Biochemist: The target is a DUF222 domain-containing protein, or possibly one domain of it: MNAMVRPRGGAAIGVLEDLDPVEAAAVLYLRLWCDGAGAQLQVQRDFDRTLGTAHGETALGSLQQLCRLCAEHGRRPLMRHGVGCRCLGADEACFAHFVAAASEPDSEDAILIATLLVRPDLAPCLVDAARTLGLALRRMAIAERRAPTDRLH

The starting minibinder is: MKKKLKFKLSPKSKMVFAEMLDTDQKEFIYDVLGDEEEFKEFEKALKALRKGDASDEEEEVIDKFFEKLRKLLIKGLASNKELAEFLKEHFESV

Predicted structure:
């Protein structure tokens, strides 16, 4: 294997502002989840506030499952930027697109992408977790369009 | 109702694949293709796709890879109930 042929998975390939809402949220919560217990508590609070306790717990479990499967059974570690960084890493873009693709009703892309992320026999589990998370993030993105400081008319 | 149209990856998914199928995945690619000439052809097409200047012929090479991969997945994973139900909803004409 020769990493010199392509940029490292952490290489900046864009900015978060250019992602669609589900993709941007996927990157944010991946970064928070990987920052440790305090940040994970923030994820839980965000999910509970927007989705309610039952759906929030389901979304949280799906994020945890995704991260666990990729860490324990992934082909390589996924690199990420810090929570406050506006840069989008290559691995983060892949993760975000995978989550968004898995949540689309007609998308067939997710299962193929999953076989690149983890062992093929785990791909269905990974897609299921990504679909659950992606649908939850879509609901959250819709709720977030109503900015707290803006008046809606 | 079943989906019977030819499967094609979205342009965004192809780019994700191009980034993920780098040198770290050579053995996987070779296992899907099984042919040294197809492997070399695929590597060339993948590099062109990354540069944003893949020809129609190079796009077809990439599409053929994904068709082979999908067929292997359907054959190898068909016993998985969740995957089988997912595939039936999206790949009835296979």
């Amino acid at each position: 294997m020769n990493a010199m042929v392509r940029p490292r998975g952490g290489a900046a390939i864009g900015v978060l502002e250019d992602l669609d809402p589900v993709e941007a949220a996927a990157v944010l919560y991946l970064r928070l989840w990987c920052d440790g217990a305090g940040a994970q508590l923030q994820v839980q609070r965000d999910f509970d506030r927007t989705l309610g306790t039952a759906h929030g717990e389901t979304a949280l479990g799906s994020l945890q499952q995704l991260c666990r499967l990729c860490a324990e059974h992934g082909r390589r570690p996924l690199m990420r930027h810090g929570v406050g960084c506006r840069c989008l890493g290559a691995d983060e873009a892949c993760f975000a697109h995978f989550v968004a693709a898995a949540s689309e009703p007609d998308s067939e892309d997710a299962i193929l992408i999953a076989t690149l992320l983890v062992r093929p026999d785990l791909a269905p589990c990974l897609v299921d977790a990504a679909r659950t998370l992606g649908l939850a993030l879509r609901r959250m993105a819709i709720a977030e369009r109503r900015a707290p400081t803006d008046r809606l008319h | 109702m079943k989906k019977k149209l030819k499967f094609k990856l979205s342009p965004k998914s192809k780019m994700v694949f191009a980034e993920m199928l780098d040198t770290d995945q050579k053995e996987f690619i070779y296992d899907v293709l099984g042919d040294e000439e197809e492997f070399k052809e695929f590597e060339k097409a993948l590099k062109a796709l990354r540069k944003g200047d893949a020809s129609d012929e190079e796009e077809e090479v990439i599409d053929k890879f994904f068709e082979k991969l999908r067929k292997l997945l359907i054959k190898g994973l068909a016993s998985n109930k969740e995957l089988a139900e997912f595939l039936k909803e999206h790949f009835e004409s296979v």

Structural biologist: All structures here are computed, so every effect on binding is a prediction rather than a measurement.

Biochemist: Would the K12Q variant be a stronger or a weaker candidate for binding the target?

Structural biologist: Weaker, the predictions say. Lys12, in the binder's first helix, forms a salt bridge with target Glu23 and rests against target His97. With glutamine, the binder has no reliable placement, plausibly because a neutral amide cannot replace that charge pairing.

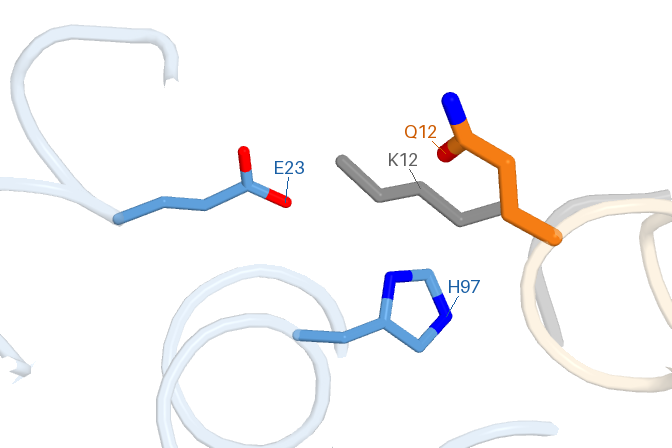
K12Q beside target Glu23 and His97, with the old side chain gray, the new one orange and target residues blue. Here and below, any dashes link polar atoms that lie close in one sampled model; the text goes by what most predictions agree on, which may be fewer bonds.

Biochemist: Which better describes K12Y: a stronger binder than the starting design, or a weaker one?

Structural biologist: A much weaker one, as modelled, again without a dependable pose. Tyrosine also gives up the charge facing target Glu23, and its rigid ring may fit poorly where a flexible chain lies along His97.

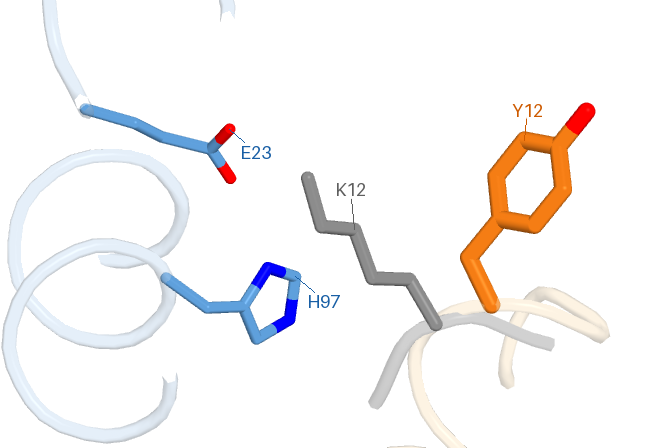
K12Y near target Glu23 and His97, with the variant laid onto the earlier design's pose.

Biochemist: Is it true that L9Y with L69R would leave binding unaffected?

Structural biologist: No, predicted binding drops, and the pose becomes uncertain. Binder Leu9, in a loop, and Leu69, in the fourth helix, both lean on target Leu112, with Leu9 also touching Asp109. A larger ring or a charge could disturb this greasy cluster, but I cannot separate their effects.

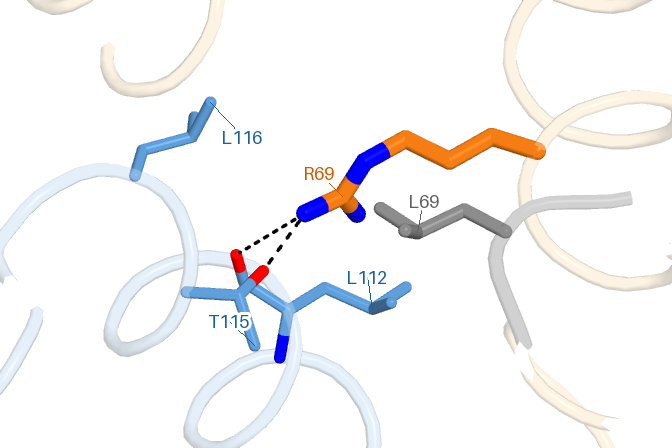
L69R with target Leu112, Thr115 and Leu116.

Biochemist: What is the impact of G76E on binding strength?

Structural biologist: Computed binding strength increases, making this the current lead. Gly76, in the binder's fourth helix, has no consistent target contact, while glutamate just grazes target Pro120. That hardly explains the gain, though replacing flexible glycine may steady the helix.

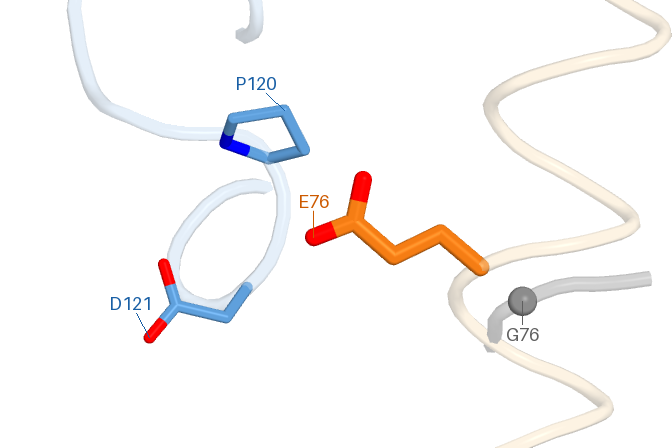
G76E with target Pro120 and Asp121.

Biochemist: Suppose S13L is introduced. What happens to binding?

Structural biologist: It is predicted to weaken sharply, leaving no trustworthy pose. Ser13, in the binder's first helix, hydrogen-bonds to target His97 and Asp109. Leucine has no hydroxyl for those bonds and is probably too bulky for this polar spot.

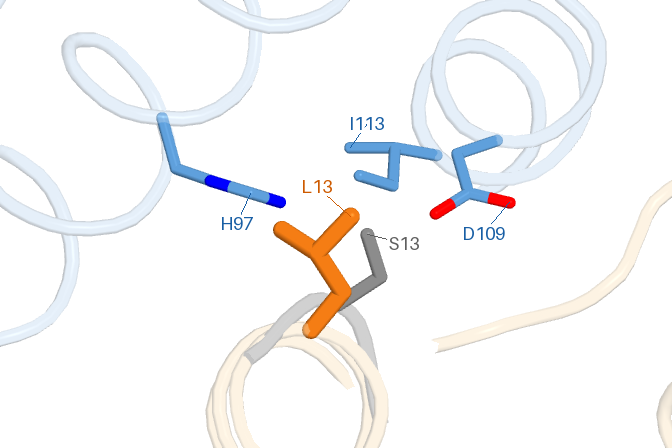
S13L among target His97, Asp109 and Ile113, with the variant laid onto the earlier design's pose.

Biochemist: Would L69I with L87Y tighten or loosen the grip on the target?

Structural biologist: Loosen it, in the models. Binder Ile69 keeps leucine's contact with target Leu112, and Tyr87, in the fifth helix, reaches target Ile111, which Leu87 does not reliably touch. These contacts do not explain the decline, and either mutation could be responsible.

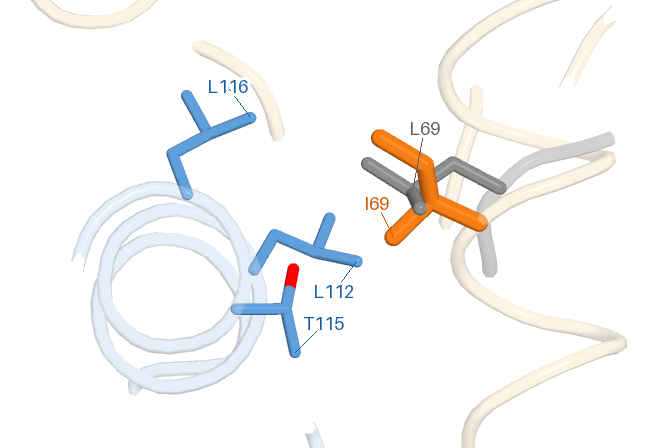
L69I with target Leu112, Thr115 and Leu116.

Biochemist: Would Q25I with F28S make a stronger or a weaker candidate?

Structural biologist: Weaker, by prediction. Both sit in the binder's second helix. Ile25 trades glutamine's hydrogen bond to the backbone of target Leu116 for nonpolar contact with that residue. Phe28 lies against target Arg75, which little Ser28 only brushes. Binder Glu19 gains contact with target Ile13, but binder Leu21 leaves Leu116, and binder Arg70 loses its salt bridge to target Glu108. The lost bulk at 28 may matter, though this step does not isolate it.

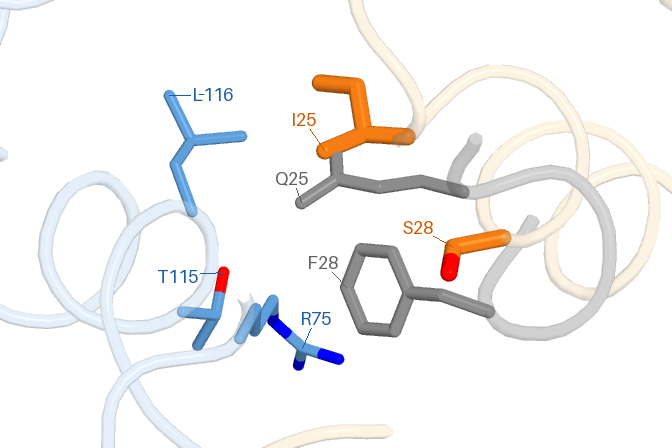
F28S and Q25I with target Arg75, Thr115 and Leu116.

Biochemist: Is F17R better described as a stronger binder than the current lead, or a weaker one?

Structural biologist: A far weaker one, computationally, with no settled pose. Phe17, in the binder's first helix, covers target Leu112, Ile113 and Leu116. Burying a charge against that hydrophobic patch would likely be costly.

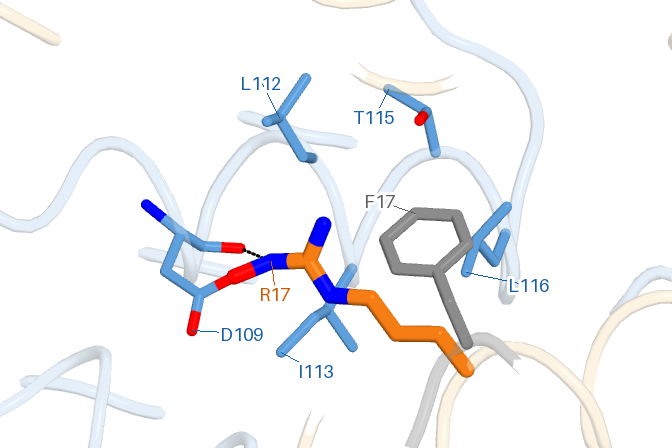
F17R with target Asp109, Leu112, Ile113, Thr115 and Leu116.

Biochemist: Is it true that F86W would leave binding unchanged?

Structural biologist: No, modelled binding rises, and this becomes the current lead. Phe86, in the binder's fifth helix, has no persistent target contact in the preceding lead. Tryptophan spreads across target Ile111, Pro124, Val127 and Asp128, and hydrogen-bonds to Asp128. Its larger ring and NH donor seem well suited to a greasy surface with an acidic rim.

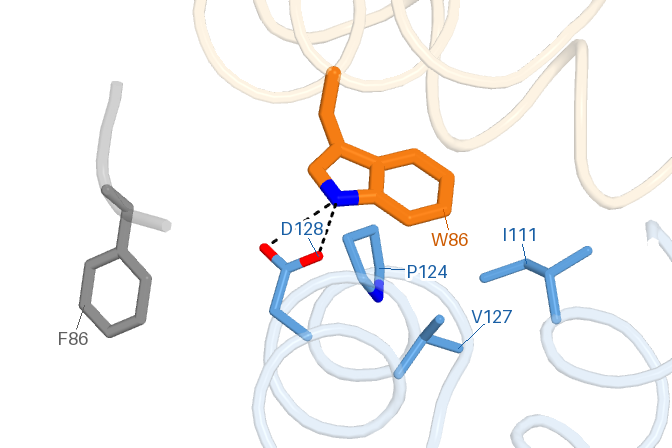
F86W with target Ile111, Pro124, Val127 and Asp128, the old binder laid onto the new pose.

Biochemist: How does K12T affect binding strength?

Structural biologist: Predicted strength decreases. Binder Thr12 still touches target His97, but the salt bridge to target Glu23 disappears. Glutamine, tyrosine and threonine all fall short here, suggesting that the positive charge matters.

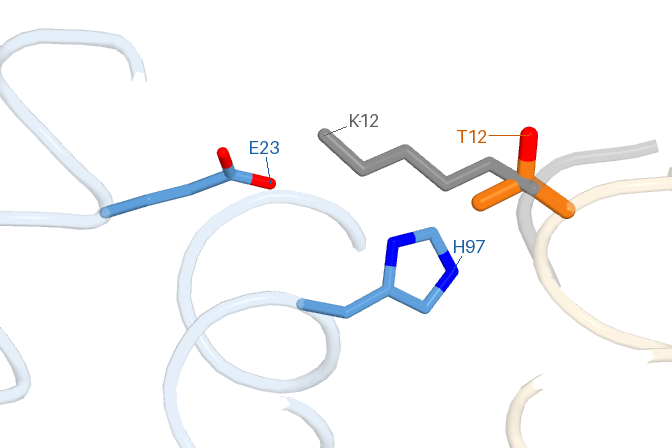
K12T with target Glu23 and His97.

Biochemist: Suppose S13T, Q25I and F28L go in together. What happens?

Structural biologist: Binding is expected to improve, and all three join the current lead. Binder Thr13 keeps serine's hydrogen bonds to target His97 and Asp109 and adds contact with Ile113, presumably through its methyl group. Binder Ile25 settles against target Leu116, where glutamine only skims Leu116 and Arg76. Binder Leu28 keeps phenylalanine's contacts with target Thr115 and Leu116 but gives up Arg75, and binder Leu21 leaves Leu116. No single mutation earns the credit, and Q25I also appears in an unfavorable pair.

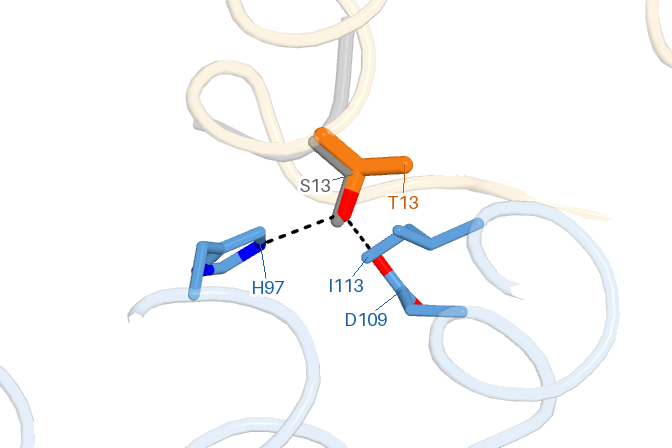
S13T with target His97, Asp109 and Ile113.

Biochemist: Would K8E, I25E and L73A together tighten or loosen the grip?

Structural biologist: Loosen it greatly, in the predictions, which find no convincing pose. Binder Lys8, in a loop, lightly touches target Asp109, so glutamate could be repelled. Binder Glu25 puts a charge where isoleucine meets target Leu116. Alanine shortens the binder's Leu73, which spans target Ile111, Thr115 and Pro120 from the fourth helix. Any of these could contribute.

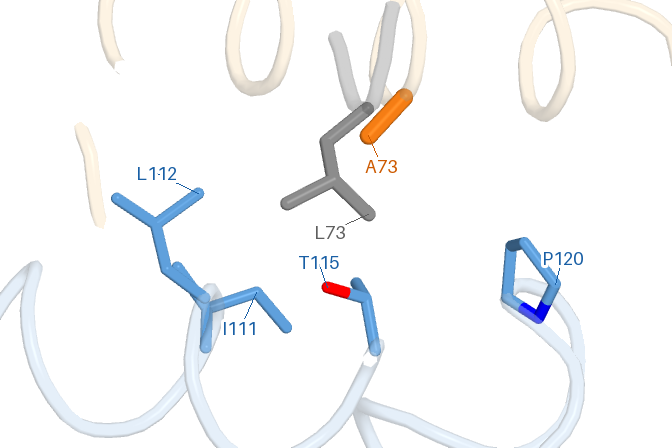
L73A with target Ile111, Leu112, Thr115 and Pro120.

Biochemist: Would D22S with R70W be a stronger or a weaker candidate?

Structural biologist: Much weaker, as computed. Asp22, in a binder loop, sits against target Arg8, while serine holds no stable contact. In the fourth helix, binder Trp70 swaps arginine's salt bridge with target Glu108 for packing against Ile111 and Leu112. Binder Leu5 and Lys6 pick up Glu108, but binder Phe7, Thr23 and Leu28 lose target Leu112, Arg76 and Thr115, respectively. The new contacts apparently cannot offset the losses.

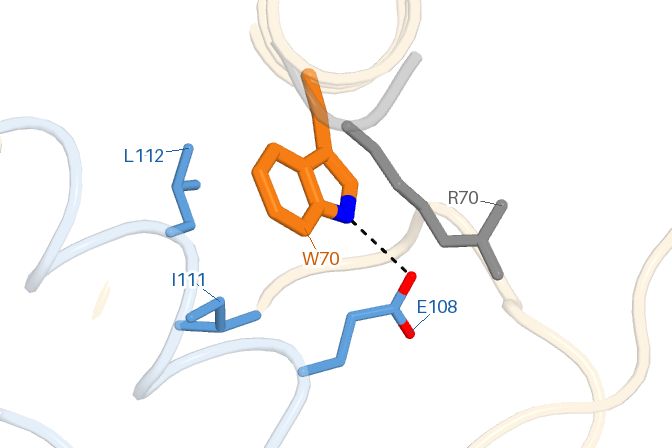
R70W with target Glu108, Ile111 and Leu112.

Biochemist: With F17L, D22E and E76K, is the binder stronger or weaker than the current lead?

Structural biologist: Far weaker by prediction, and its placement is unresolved. In the binder, Leu17 offers less surface than phenylalanine to target Leu112, Ile113 and Leu116, Glu22 lengthens the acid beside target Arg8, and Lys76 reverses the charge next to target Pro120. The blame cannot be apportioned.

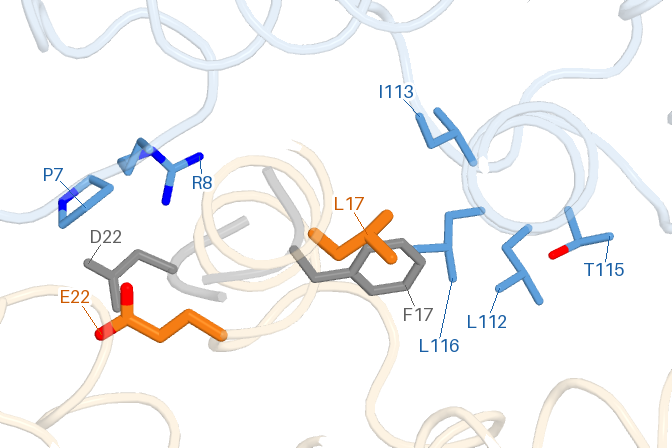
F17L and D22E with target Pro7, Arg8, Leu112, Ile113, Thr115 and Leu116.

Biochemist: Is it true that D22N would leave binding unaffected?

Structural biologist: No, computed binding falls. Asparagine is about the size of binder Asp22, yet loses its contact with target Arg8. Binder Ile25 shifts from target Leu116 to Arg76, while binder Thr23 loses Arg76 and binder Leu83 loses target Pro124. Negative charge probably helps here, though the glutamate-bearing variant shows it is no guarantee.

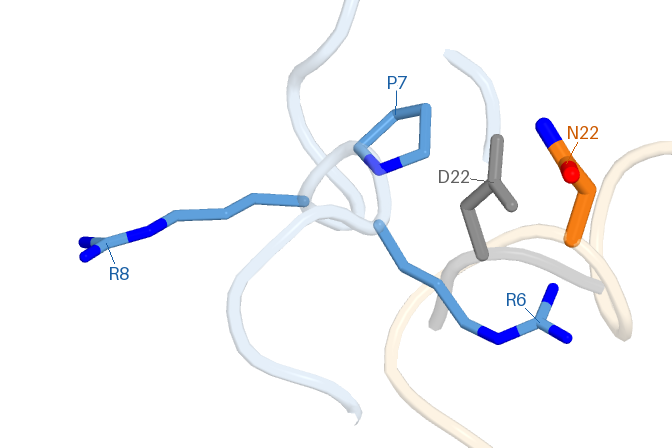
D22N with target Arg6, Pro7 and Arg8.

Biochemist: What do L83N and F91L together do to binding strength?

Structural biologist: Predicted strength increases, and both enter the current lead. Leu83, in the binder's fifth helix, lies against target Asp121 and Pro124, whereas asparagine hydrogen-bonds to the Asp121 backbone. In a binder loop, Leu91 keeps phenylalanine's contact with target Glu108 but not Ile111. Binder Trp86 stops packing against target Asp128, though their hydrogen bond remains. The new backbone bond may outweigh the lost packing, but neither mutation appears alone.

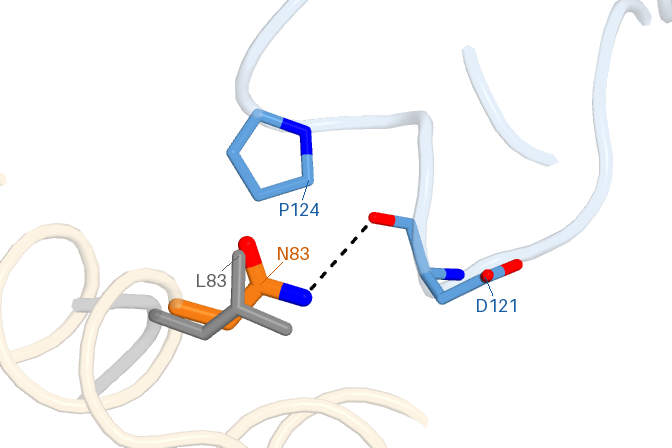
L83N with target Asp121 and Pro124.

Biochemist: Suppose F7L, S10D and W86L are introduced. What happens to binding?

Structural biologist: It is predicted to weaken. In the binder's early loop, Leu7 keeps target Glu108 but loses phenylalanine's contact with Leu112. Binder Asp10 preserves serine's backbone hydrogen bond to target Asp109 and adds contact with His97. Binder Leu86 gives up tryptophan's hold on target Ile111, Pro124, Val127 and Asp128, and binder Asn83 loses its backbone bond. Binder Leu9 and Phe17 gain target Leu112 and Ile113, respectively. Losing tryptophan is a plausible cause, given its solo benefit, though it is not isolated here.

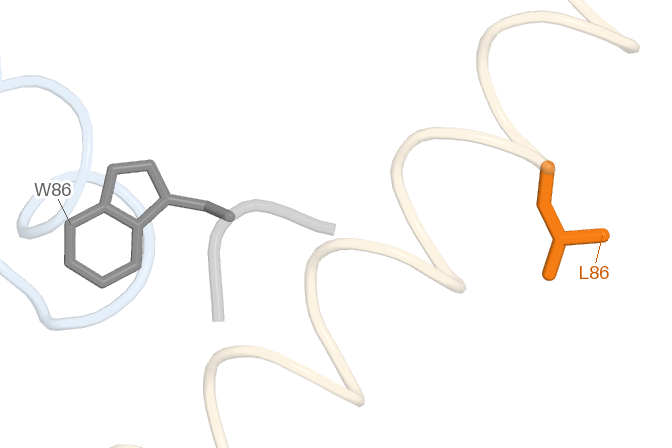
W86L, with the old binder laid onto the new pose and no target residue close enough to be drawn.

Biochemist: Which design is best overall?

Structural biologist: The one carrying S13T, Q25I, F28L, G76E, L83N, F86W and F91L. Its modelled interface is confident, and it is predicted to bind far better than the starting design.

Its sequence is: MKKKLKFKLSPKTKMVFAEMLDTDIKELIYDVLGDEEEFKEFEKALKALRKGDASDEEEEVIDKFFEKLRKLLIKELASNKENAEWLKEHLESV

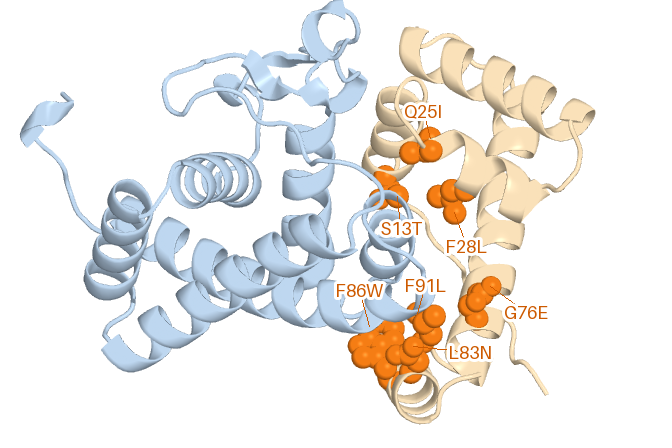
The final complex, with the target pale blue, the binder pale orange and side chains that differ from the start as orange spheres.

Biochemist: So what does this target want from a binder?

Structural biologist: The predictions favor hydrophobic cover for the target helix bearing Ile111, Leu112, Thr115 and Leu116, supplied by binder Phe7, Phe17, Ile25, Leu28, Leu69 and Leu73. They also favor tryptophan at binder position 86, reaching across to target Pro124 and Val127 and donating a hydrogen bond to Asp128.

Around that core, they favor matched polar groups on the binder: Lys12 for target Glu23, a small hydroxyl side chain at 13 for His97 and Asp109, and Asp22 beside Arg8. Glutamate is preferred to glycine at binder position 76. Binder Arg70 opposite target Glu108 and Asn83 at the Asp121 backbone also fit, though their evidence comes only from combined mutations.

The models argue against neutralizing binder position 12 or 22, putting a bulky nonpolar group at 13, or placing charge in the hydrophobic patch, especially at 17. Less certainly, they discourage trimming the large side chains at 73 and 86.